Changing a nanobody against a fungal glyoxalase-family protein

A surface that mixes charged and hydrophobic side chains poses a chemical problem: a binder must cover the greasy parts while compensating any charge it takes out of water. The site on this target, a glyoxalase/bleomycin resistance protein/dihydroxybiphenyl dioxygenase from Pezizomycotina, was such a surface, made mostly of loops and a helix. All structures and binding outcomes here were computed, and none was measured.

Target: MASPSSYPPGTHHVPPPRASSPATANFRLNHLMLRITNPEASLRFYNDFLGLHTIFVFNTGAWTIYYLGPPSVSMSELGTASGLLELYHIPGHLDAYKNGNENGGEGFGHIGFTVPDVENALQRAAEFGFKVIKPLGENGVETMGVPSFVKDEDVVEGYKFVFRQLAFVVDPDGYWVELVPQVVRSPSN

Starting nanobody: QVKLQESGGGLVQPGESLTLSCAVSVRISDFRSVGWYRQAPGKQREMVASILKDGSTIYLDSVKGRFTVSRDNTKNTVKLQMNSLKPEDTAIYYCNAFRLESGRLYDYWGQGTQVTVSS

In silico complex, binder last:
Amino acid sequence: MASPSSYPPGTHHVPPPRASSPATANFRLNHLMLRITNPEASLRFYNDFLGLHTIFVFNTGAWTIYYLGPPSVSMSELGTASGLLELYHIPGHLDAYKNGNENGGEGFGHIGFTVPDVENALQRAAEFGFKVIKPLGENGVETMGVPSFVKDEDVVEGYKFVFRQLAFVVDPDGYWVELVPQVVRSPSN
Amino acid sequence: QVKLQESGGGLVQPGESLTLSCAVSVRISDFRSVGWYRQAPGKQREMVASILKDGSTIYLDSVKGRFTVSRDNTKNTVKLQMNSLKPEDTAIYYCNAFRLESGRLYDYWGQGTQVTVSS
Repeated sequence: MASPSSYPPGTHHVPPPRASSPATANFRLNHLMLRITNPEASLRFYNDFLGLHTIFVFNTGAWTIYYLGPPSVSMSELGTASGLLELYHIPGHLDAYKNGNENGGEGFGHIGFTVPDVENALQRAAEFGFKVIKPLGENGVETMGVPSFVKDEDVVEGYKFVFRQLAFVVDPDGYWVELVPQVVRSPSN
Repeated sequence: QVKLQESGGGLVQPGESLTLSCAVSVRISDFRSVGWYRQAPGKQREMVASILKDGSTIYLDSVKGRFTVSRDNTKNTVKLQMNSLKPEDTAIYYCNAFRLESGRLYDYWGQGTQVTVSS
């Protein structure tokens, strides 16, 4: 049986700095992969709306890989970059993919982009016709990506203080994408 | 079955006003957003105005100050007041409603109503 957390709720716990290890020197979280149904729509979302760039396209013979990243990253720099997004288009797959948030139980939740101005990003999303599922200022477990047994009264104000600073849009396949200000204010103790 | 029915489109002169209405067959307070999109020939569809569940509104930049979206939760209607109409506002206008139900996404569209602003 899982025990309740020993961390006090409602504030950031910041552990002491960790000494780096030679065994993991130069390791990085390099990329994430998502499956997509419509490459043109996804590139409009990630490149045109969110400012990524297609670094390469690779046709495996059975599916096509669209490899995206910041415009400053070339193919020769893939091994030292972070913030890369790998998209698989599998032409024989016609059904919608699950977004990971049905009943909060499917493992994957969302990806996040930090942006300088969340309200401006939401305005641009609207101009592109993309859905805003959570505006700034809103709180509610409906958009927190948790199972239905978690109720609004179970969530402490310290988290709600953080959550109202965040927004969510959905991509063309229904994946949740968090828009995060580059400075998120922490709750008071 | 969710149904969305637009009305109020038509032909107008530049500078005139028009009100679009959308009747929704179910409670609109259940939706994450309700609002209006438009599509002109040869162009991508764009969001014009949207009301989110918390009552906040989002407008396309080119219509801010001229268009106003509103909803009536008692009558289950969404309205778009369009003032100072311009030829570039000519498009088919679609009512849209979007809801989130236990993490699942549902997107509903009306059949559209034509708005034409003479040049």

Residues are numbered sequentially along each chain, not by an antibody scheme. Every change was made in the nanobody, on the best design so far, called the template.

The first mutant, Arg32→Tyr in CDR1 with Leu100→Ile in CDR3, was predicted to impair binding severely. Arg32 had formed salt bridges with the target's Glu138 and Glu142 and a hydrogen bond to its Ile133 backbone, while Leu100 lay against its Glu142 and Trp176. The mutant could not be placed reliably, and the two effects could not be separated.

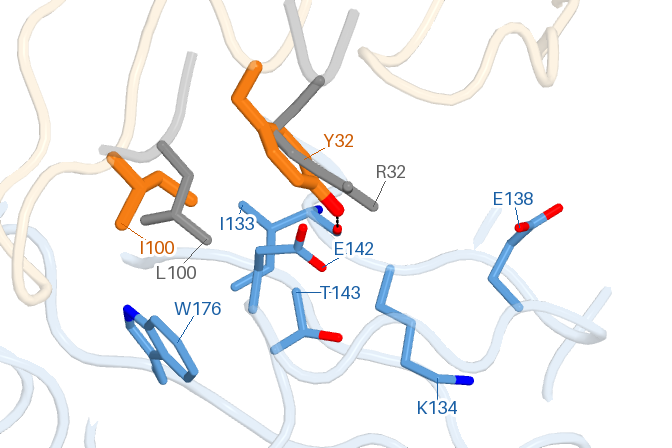
Arg32→Tyr and Leu100→Ile near target Ile133, Glu138, Glu142 and Trp176, with old side chains gray, new ones orange and target residues blue. The close-ups each come from a single predicted structure, whose polar contacts are dashed; some don't hold up in repeat predictions, and the text doesn't count them.

Asn96→Leu in CDR3 was predicted to impair binding greatly. Asn96 had hydrogen-bonded to the target's Lys131, which the similarly sized but nonpolar leucine side chain cannot do. No dependable complex emerged.

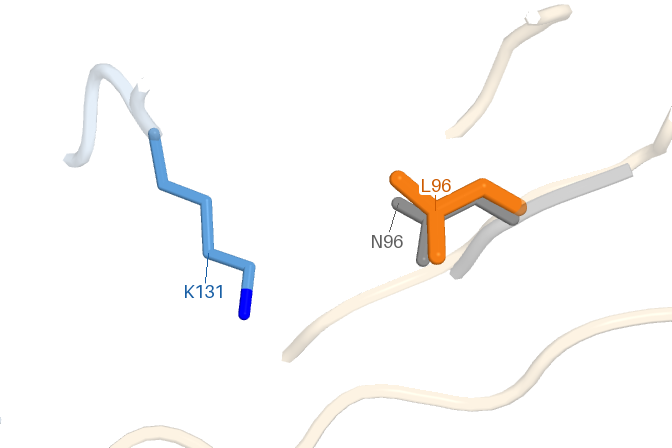
Asn96→Leu beside target Lys131.

Ser56→Val in CDR2 with Phe98→Tyr in CDR3 was predicted to impair binding. Ser56 had grazed the target's Pro135, and valine made no lasting contact. Tyr98 kept phenylalanine's contact with target Lys131 but exchanged Ile133 for Val132, hydrogen-bonding to its backbone. Framework contacts with target Gly129 and Arg44 disappeared, perhaps outweighing the new bond.

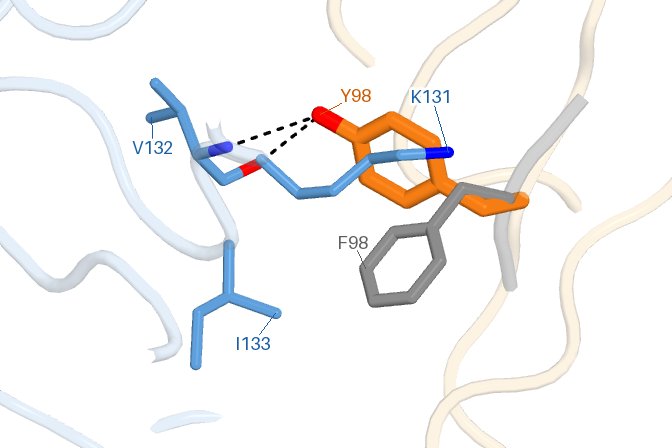
Phe98→Tyr with target Lys131, Val132 and Ile133.

For Asn96→Gly, binding was predicted to be badly impaired, and the model gave no trustworthy arrangement. Glycine, like leucine, offered no side-chain partner for the target's Lys131, suggesting that the polar amide mattered.

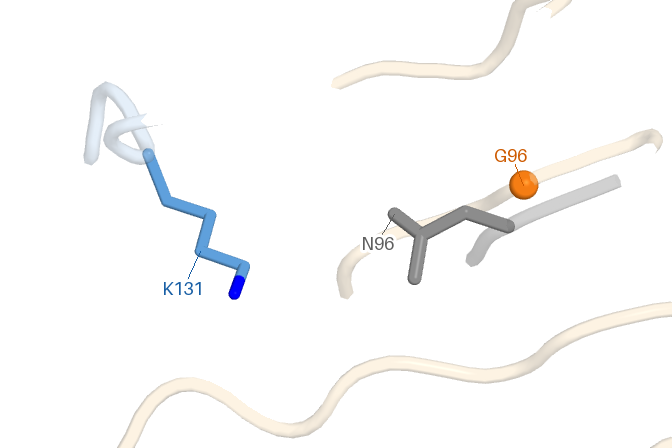
Asn96→Gly beside target Lys131.

Leu100→Arg was predicted to impair binding sharply. Leucine's contacts with the target's Glu142 and Trp176 gave way to an uncertain placement. Despite the nearby acid, a long charged side chain probably fitted poorly where a compact hydrophobic one had sat.

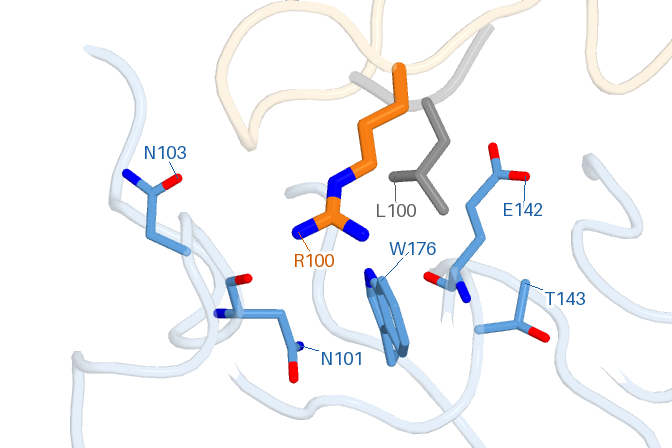
Leu100→Arg, laid onto the earlier design's pose, near target Glu142 and Trp176.

Ser56→Asn with Ser102→Gly in CDR3 was predicted to improve binding, and this mutant became the template. Asn56 rested against the target's Pro135 more fully than serine had, and Gly102 kept the backbone hydrogen bond to its Asn103. The nanobody's Arg32 gained contact with target Ile133 and Thr143, and its Asp61 no longer sat close to the like charge of target Glu127. Either change, or both, could have been responsible.

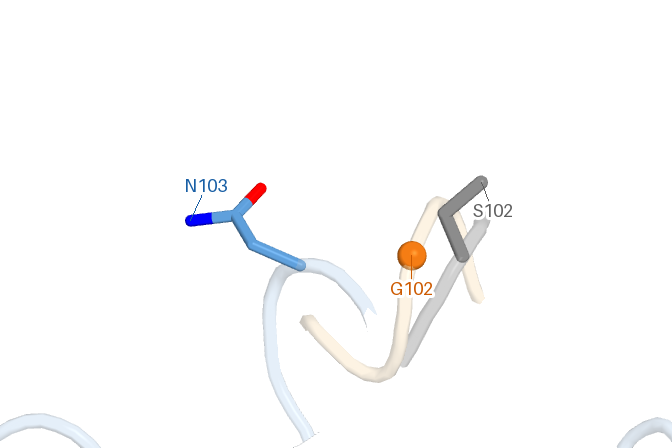
Ser102→Gly beside target Asn103.

Leu52→Arg with Ile58→Asp, both in CDR2, was predicted to impair binding heavily. Both original residues had touched the target's Val132, and Leu52 also its Pro135. The mutant found no reliable fit, plausibly because charges now faced a hydrophobic patch.

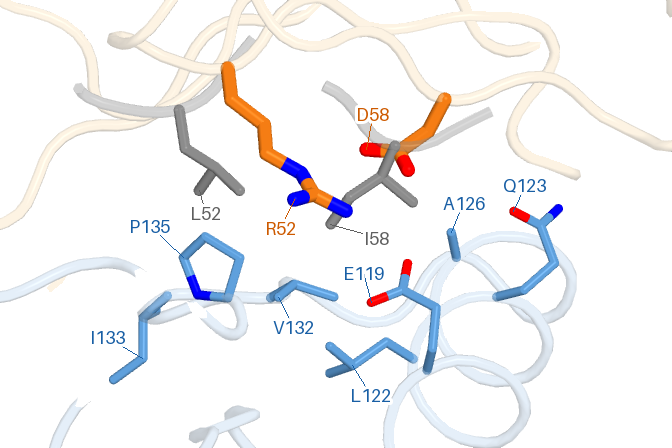
Leu52→Arg and Ile58→Asp near target Val132, Ile133 and Pro135.

Arg32→Lys was predicted to impair binding severely. Lysine kept the bonds to the target's Ile133 backbone and Glu138, but lost the salt bridge to Glu142 and the packing against Ile133 and Thr143. The nanobody's Lys53 also parted from target Glu142. Positive charge alone was apparently insufficient, since arginine's broad guanidinium group can span partners that lysine's amine cannot.

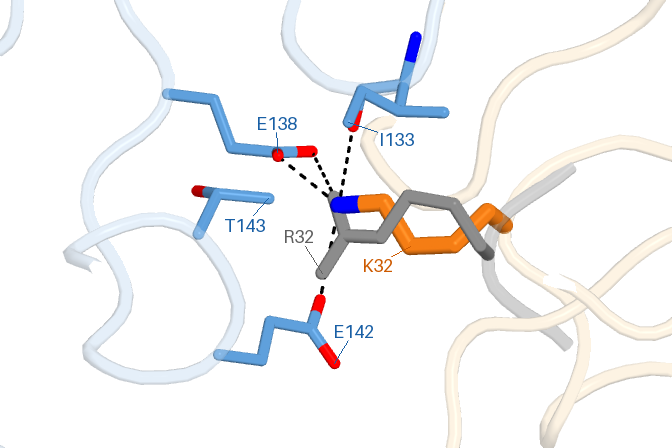
Arg32→Lys with target Ile133, Glu138, Glu142 and Thr143.

With Arg32→Ser, too, binding was predicted to be greatly impaired. Short, neutral serine could hardly replace arginine's links to the target's Glu138 and Glu142, and the complex was left poorly defined.

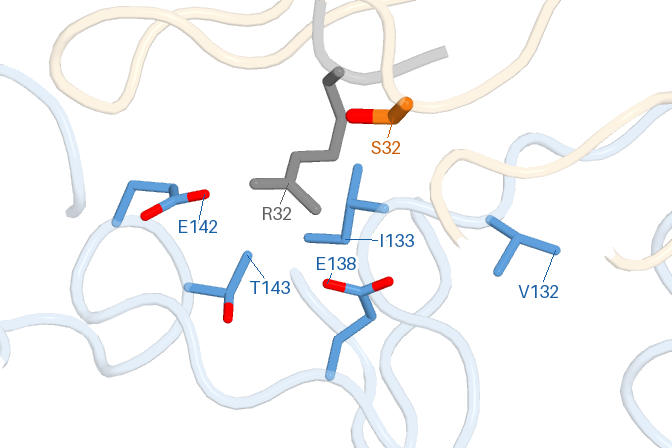
Arg32→Ser near target Ile133, Glu138 and Glu142.

Gly102→Ile with Arg104→Ile in CDR3 was predicted to impair binding strongly. Ile102 kept the backbone bond to the target's Asn103 and added side-chain contact. Ile104 still touched target Glu102, but arginine's salt bridge to it was gone. Hydrophobic, branched residues may have suited this polar loop poorly.

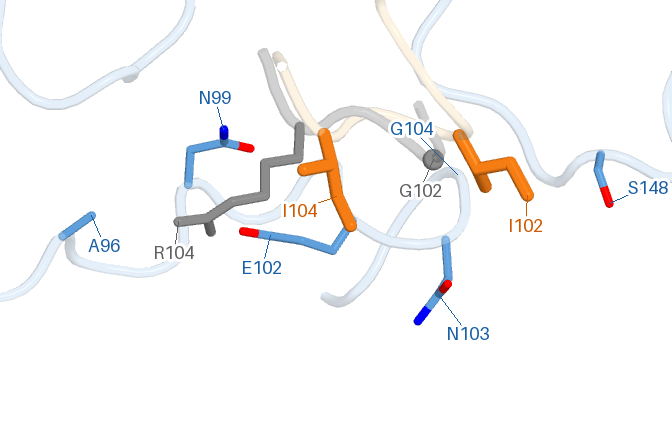
Gly102→Ile and Arg104→Ile near target Asn99, Glu102 and Asn103.

Lys53→Gly in CDR2 with Phe98→Met was predicted to impair binding. Gly53 gave up the salt bridge to the target's Glu142 and only brushed Glu138. Met98 still met target Lys131 but, like tyrosine earlier, lost Ile133. Either loss could have contributed.

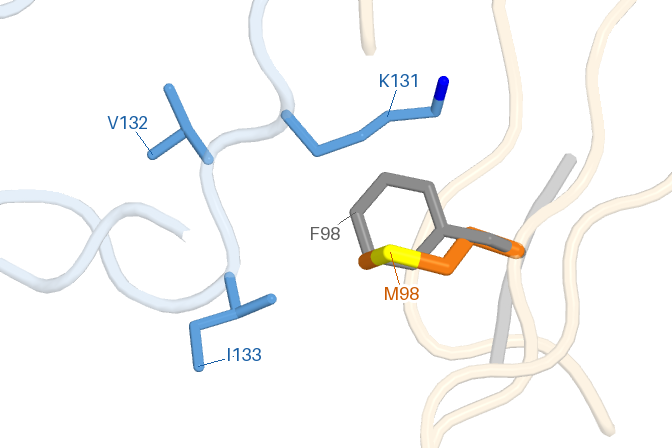
Phe98→Met with target Lys131, Val132 and Ile133.

Lys53→Phe with Asn56→Ile was predicted to impair binding by a wide margin. The salt bridge from Lys53 to the target's Glu142 vanished, and both new side chains lay against its Glu138, with Ile56 retaining Pro135. Surrounding a carboxylate with nonpolar groups probably cost it solvation without compensation.

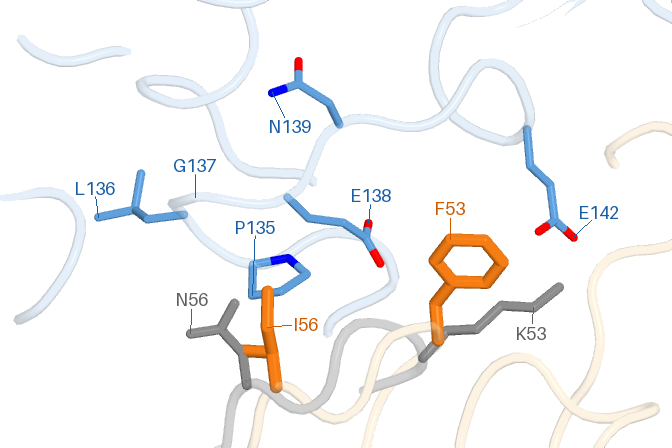
Lys53→Phe and Asn56→Ile near target Pro135, Glu138 and Glu142.

Leu52→Asp with Leu105→Ile in CDR3 was predicted to impair binding drastically. Ile105 preserved leucine's contacts with the target's Lys131 and Val170. Asp52 abandoned target Val132 and Pro135 and sat near the like charge of Glu138, making it the likelier cause, although it was not tested alone.

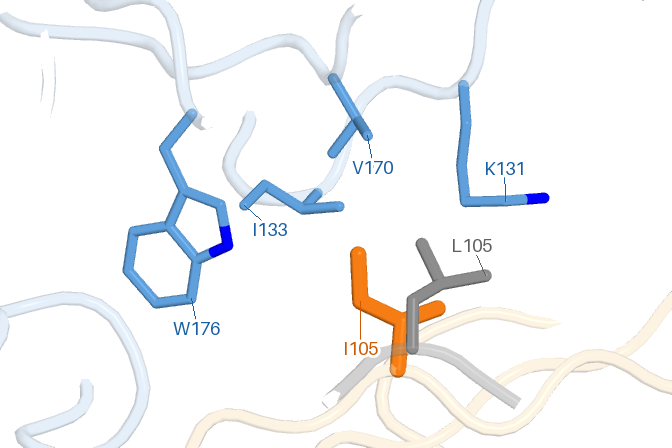
Leu105→Ile near target Lys131 and Val170.

Asp107→Pro in CDR3 was predicted to impair binding greatly, and yielded no credible complex. Aspartate had formed a salt bridge with the target's Lys131. Proline removed that charge and may also have distorted the loop.

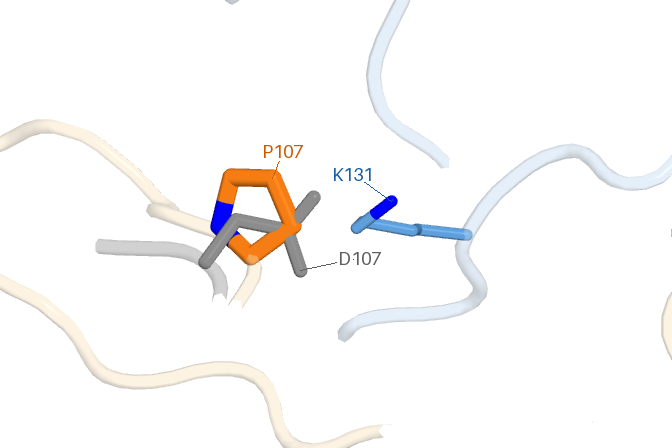
Asp107→Pro, laid onto the earlier design's pose, beside target Lys131.

Asp54→Ser in CDR2 was predicted to improve binding and was carried into the template. Aspartate had made a backbone hydrogen bond with the target's Glu138, but held its own negative charge close to that acid. Serine kept the packing and hydrogen-bonded to Glu138, presumably without the repulsion. The nanobody's Asn56 also moved from target Pro135 to bond with Glu138.

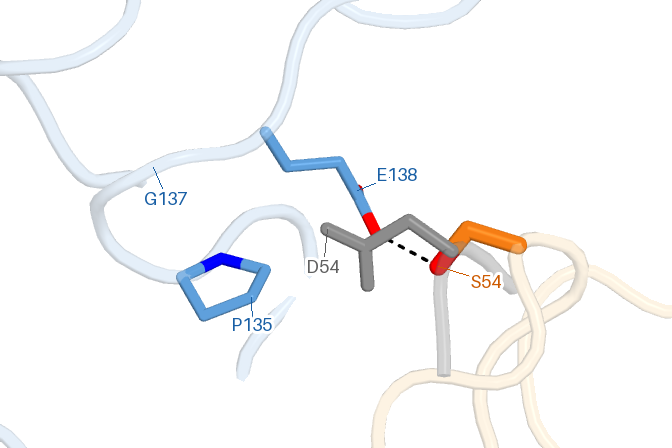
Asp54→Ser with target Pro135, Gly137 and Glu138.

Asp107→Tyr was predicted to impair binding severely. Tyrosine still touched the target's Lys131 but could not form the salt bridge, and framework contacts with target Arg44, Ala126 and Glu127 were lost. Together with the proline result, this suggested that the negative charge mattered.

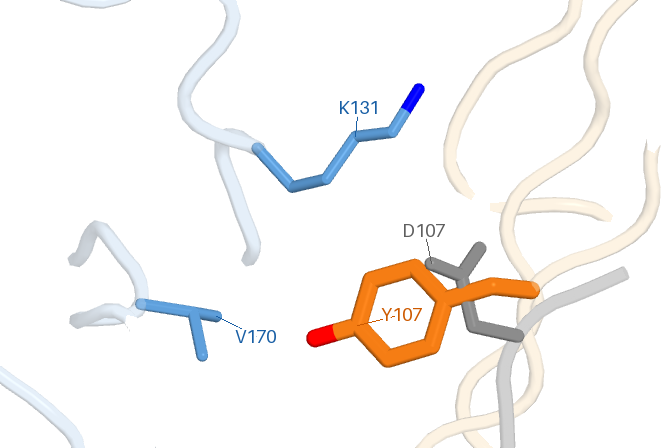
Asp107→Tyr near target Lys131 and Val170.

Leu52→Phe was predicted to improve binding, and the mutant became the template. By then leucine touched only the target's Pro135, whereas the ring covered Val132, Ile133 and Pro135, probably filling the hydrophobic patch better. Elsewhere in the nanobody, Met47 reached target Val132, Asn96 regained its bond to target Lys131, and Asn56 switched from target Glu138 to the Leu136 backbone.

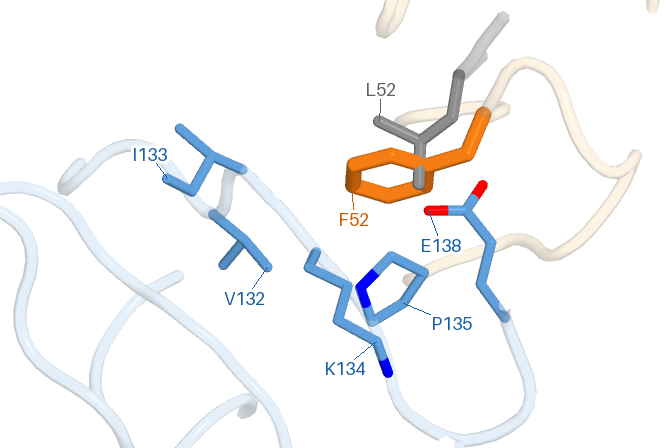
Leu52→Phe with target Val132, Ile133 and Pro135.

This mutant was the best overall. It carried Leu52→Phe, Asp54→Ser, Ser56→Asn and Ser102→Gly, which together were predicted to improve binding greatly over the start, with a confidently modelled interface.

Final nanobody: QVKLQESGGGLVQPGESLTLSCAVSVRISDFRSVGWYRQAPGKQREMVASIFKSGNTIYLDSVKGRFTVSRDNTKNTVKLQMNSLKPEDTAIYYCNAFRLEGGRLYDYWGQGTQVTVSS

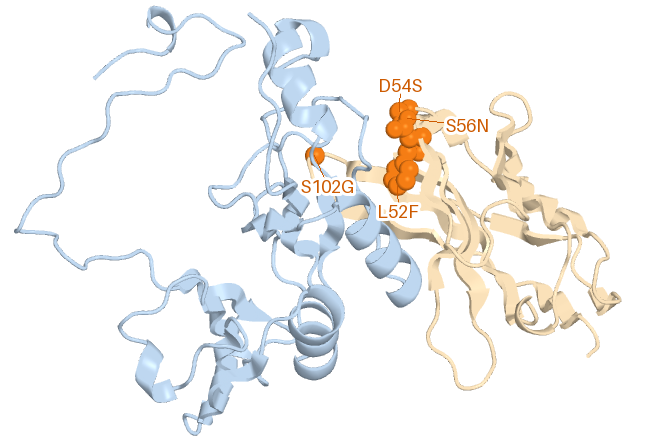
The final complex, with the target pale blue, the nanobody pale orange and the side chains that differ from the start as orange spheres.

The predictions favored a binder that matched the site piece by piece. The target's Val132, Ile133 and Pro135 were best covered by hydrophobic side chains: phenylalanine at nanobody position 52, alongside the retained Ile58 and Phe98. The target's Glu138 and Glu142 called for arginine specifically at nanobody position 32 and neutral serine at 54, probably helped by Lys53. The target's Lys131 was best met by the nanobody's Asp107 and Asn96, and its Trp176 by Leu100. The nanobody's Asn56 and Gly102 were favored as a pair, and its framework residues Met47, Leu60 and Asp61 rested on the target helix around Ala126.

The predictions argued against putting charge on the hydrophobic patch, placing an acid or greasy groups beside the target's Glu138, and removing the polar partners of its Lys131. They also warned against trusting a conservative substitution, since even lysine could not stand in for the nanobody's Arg32.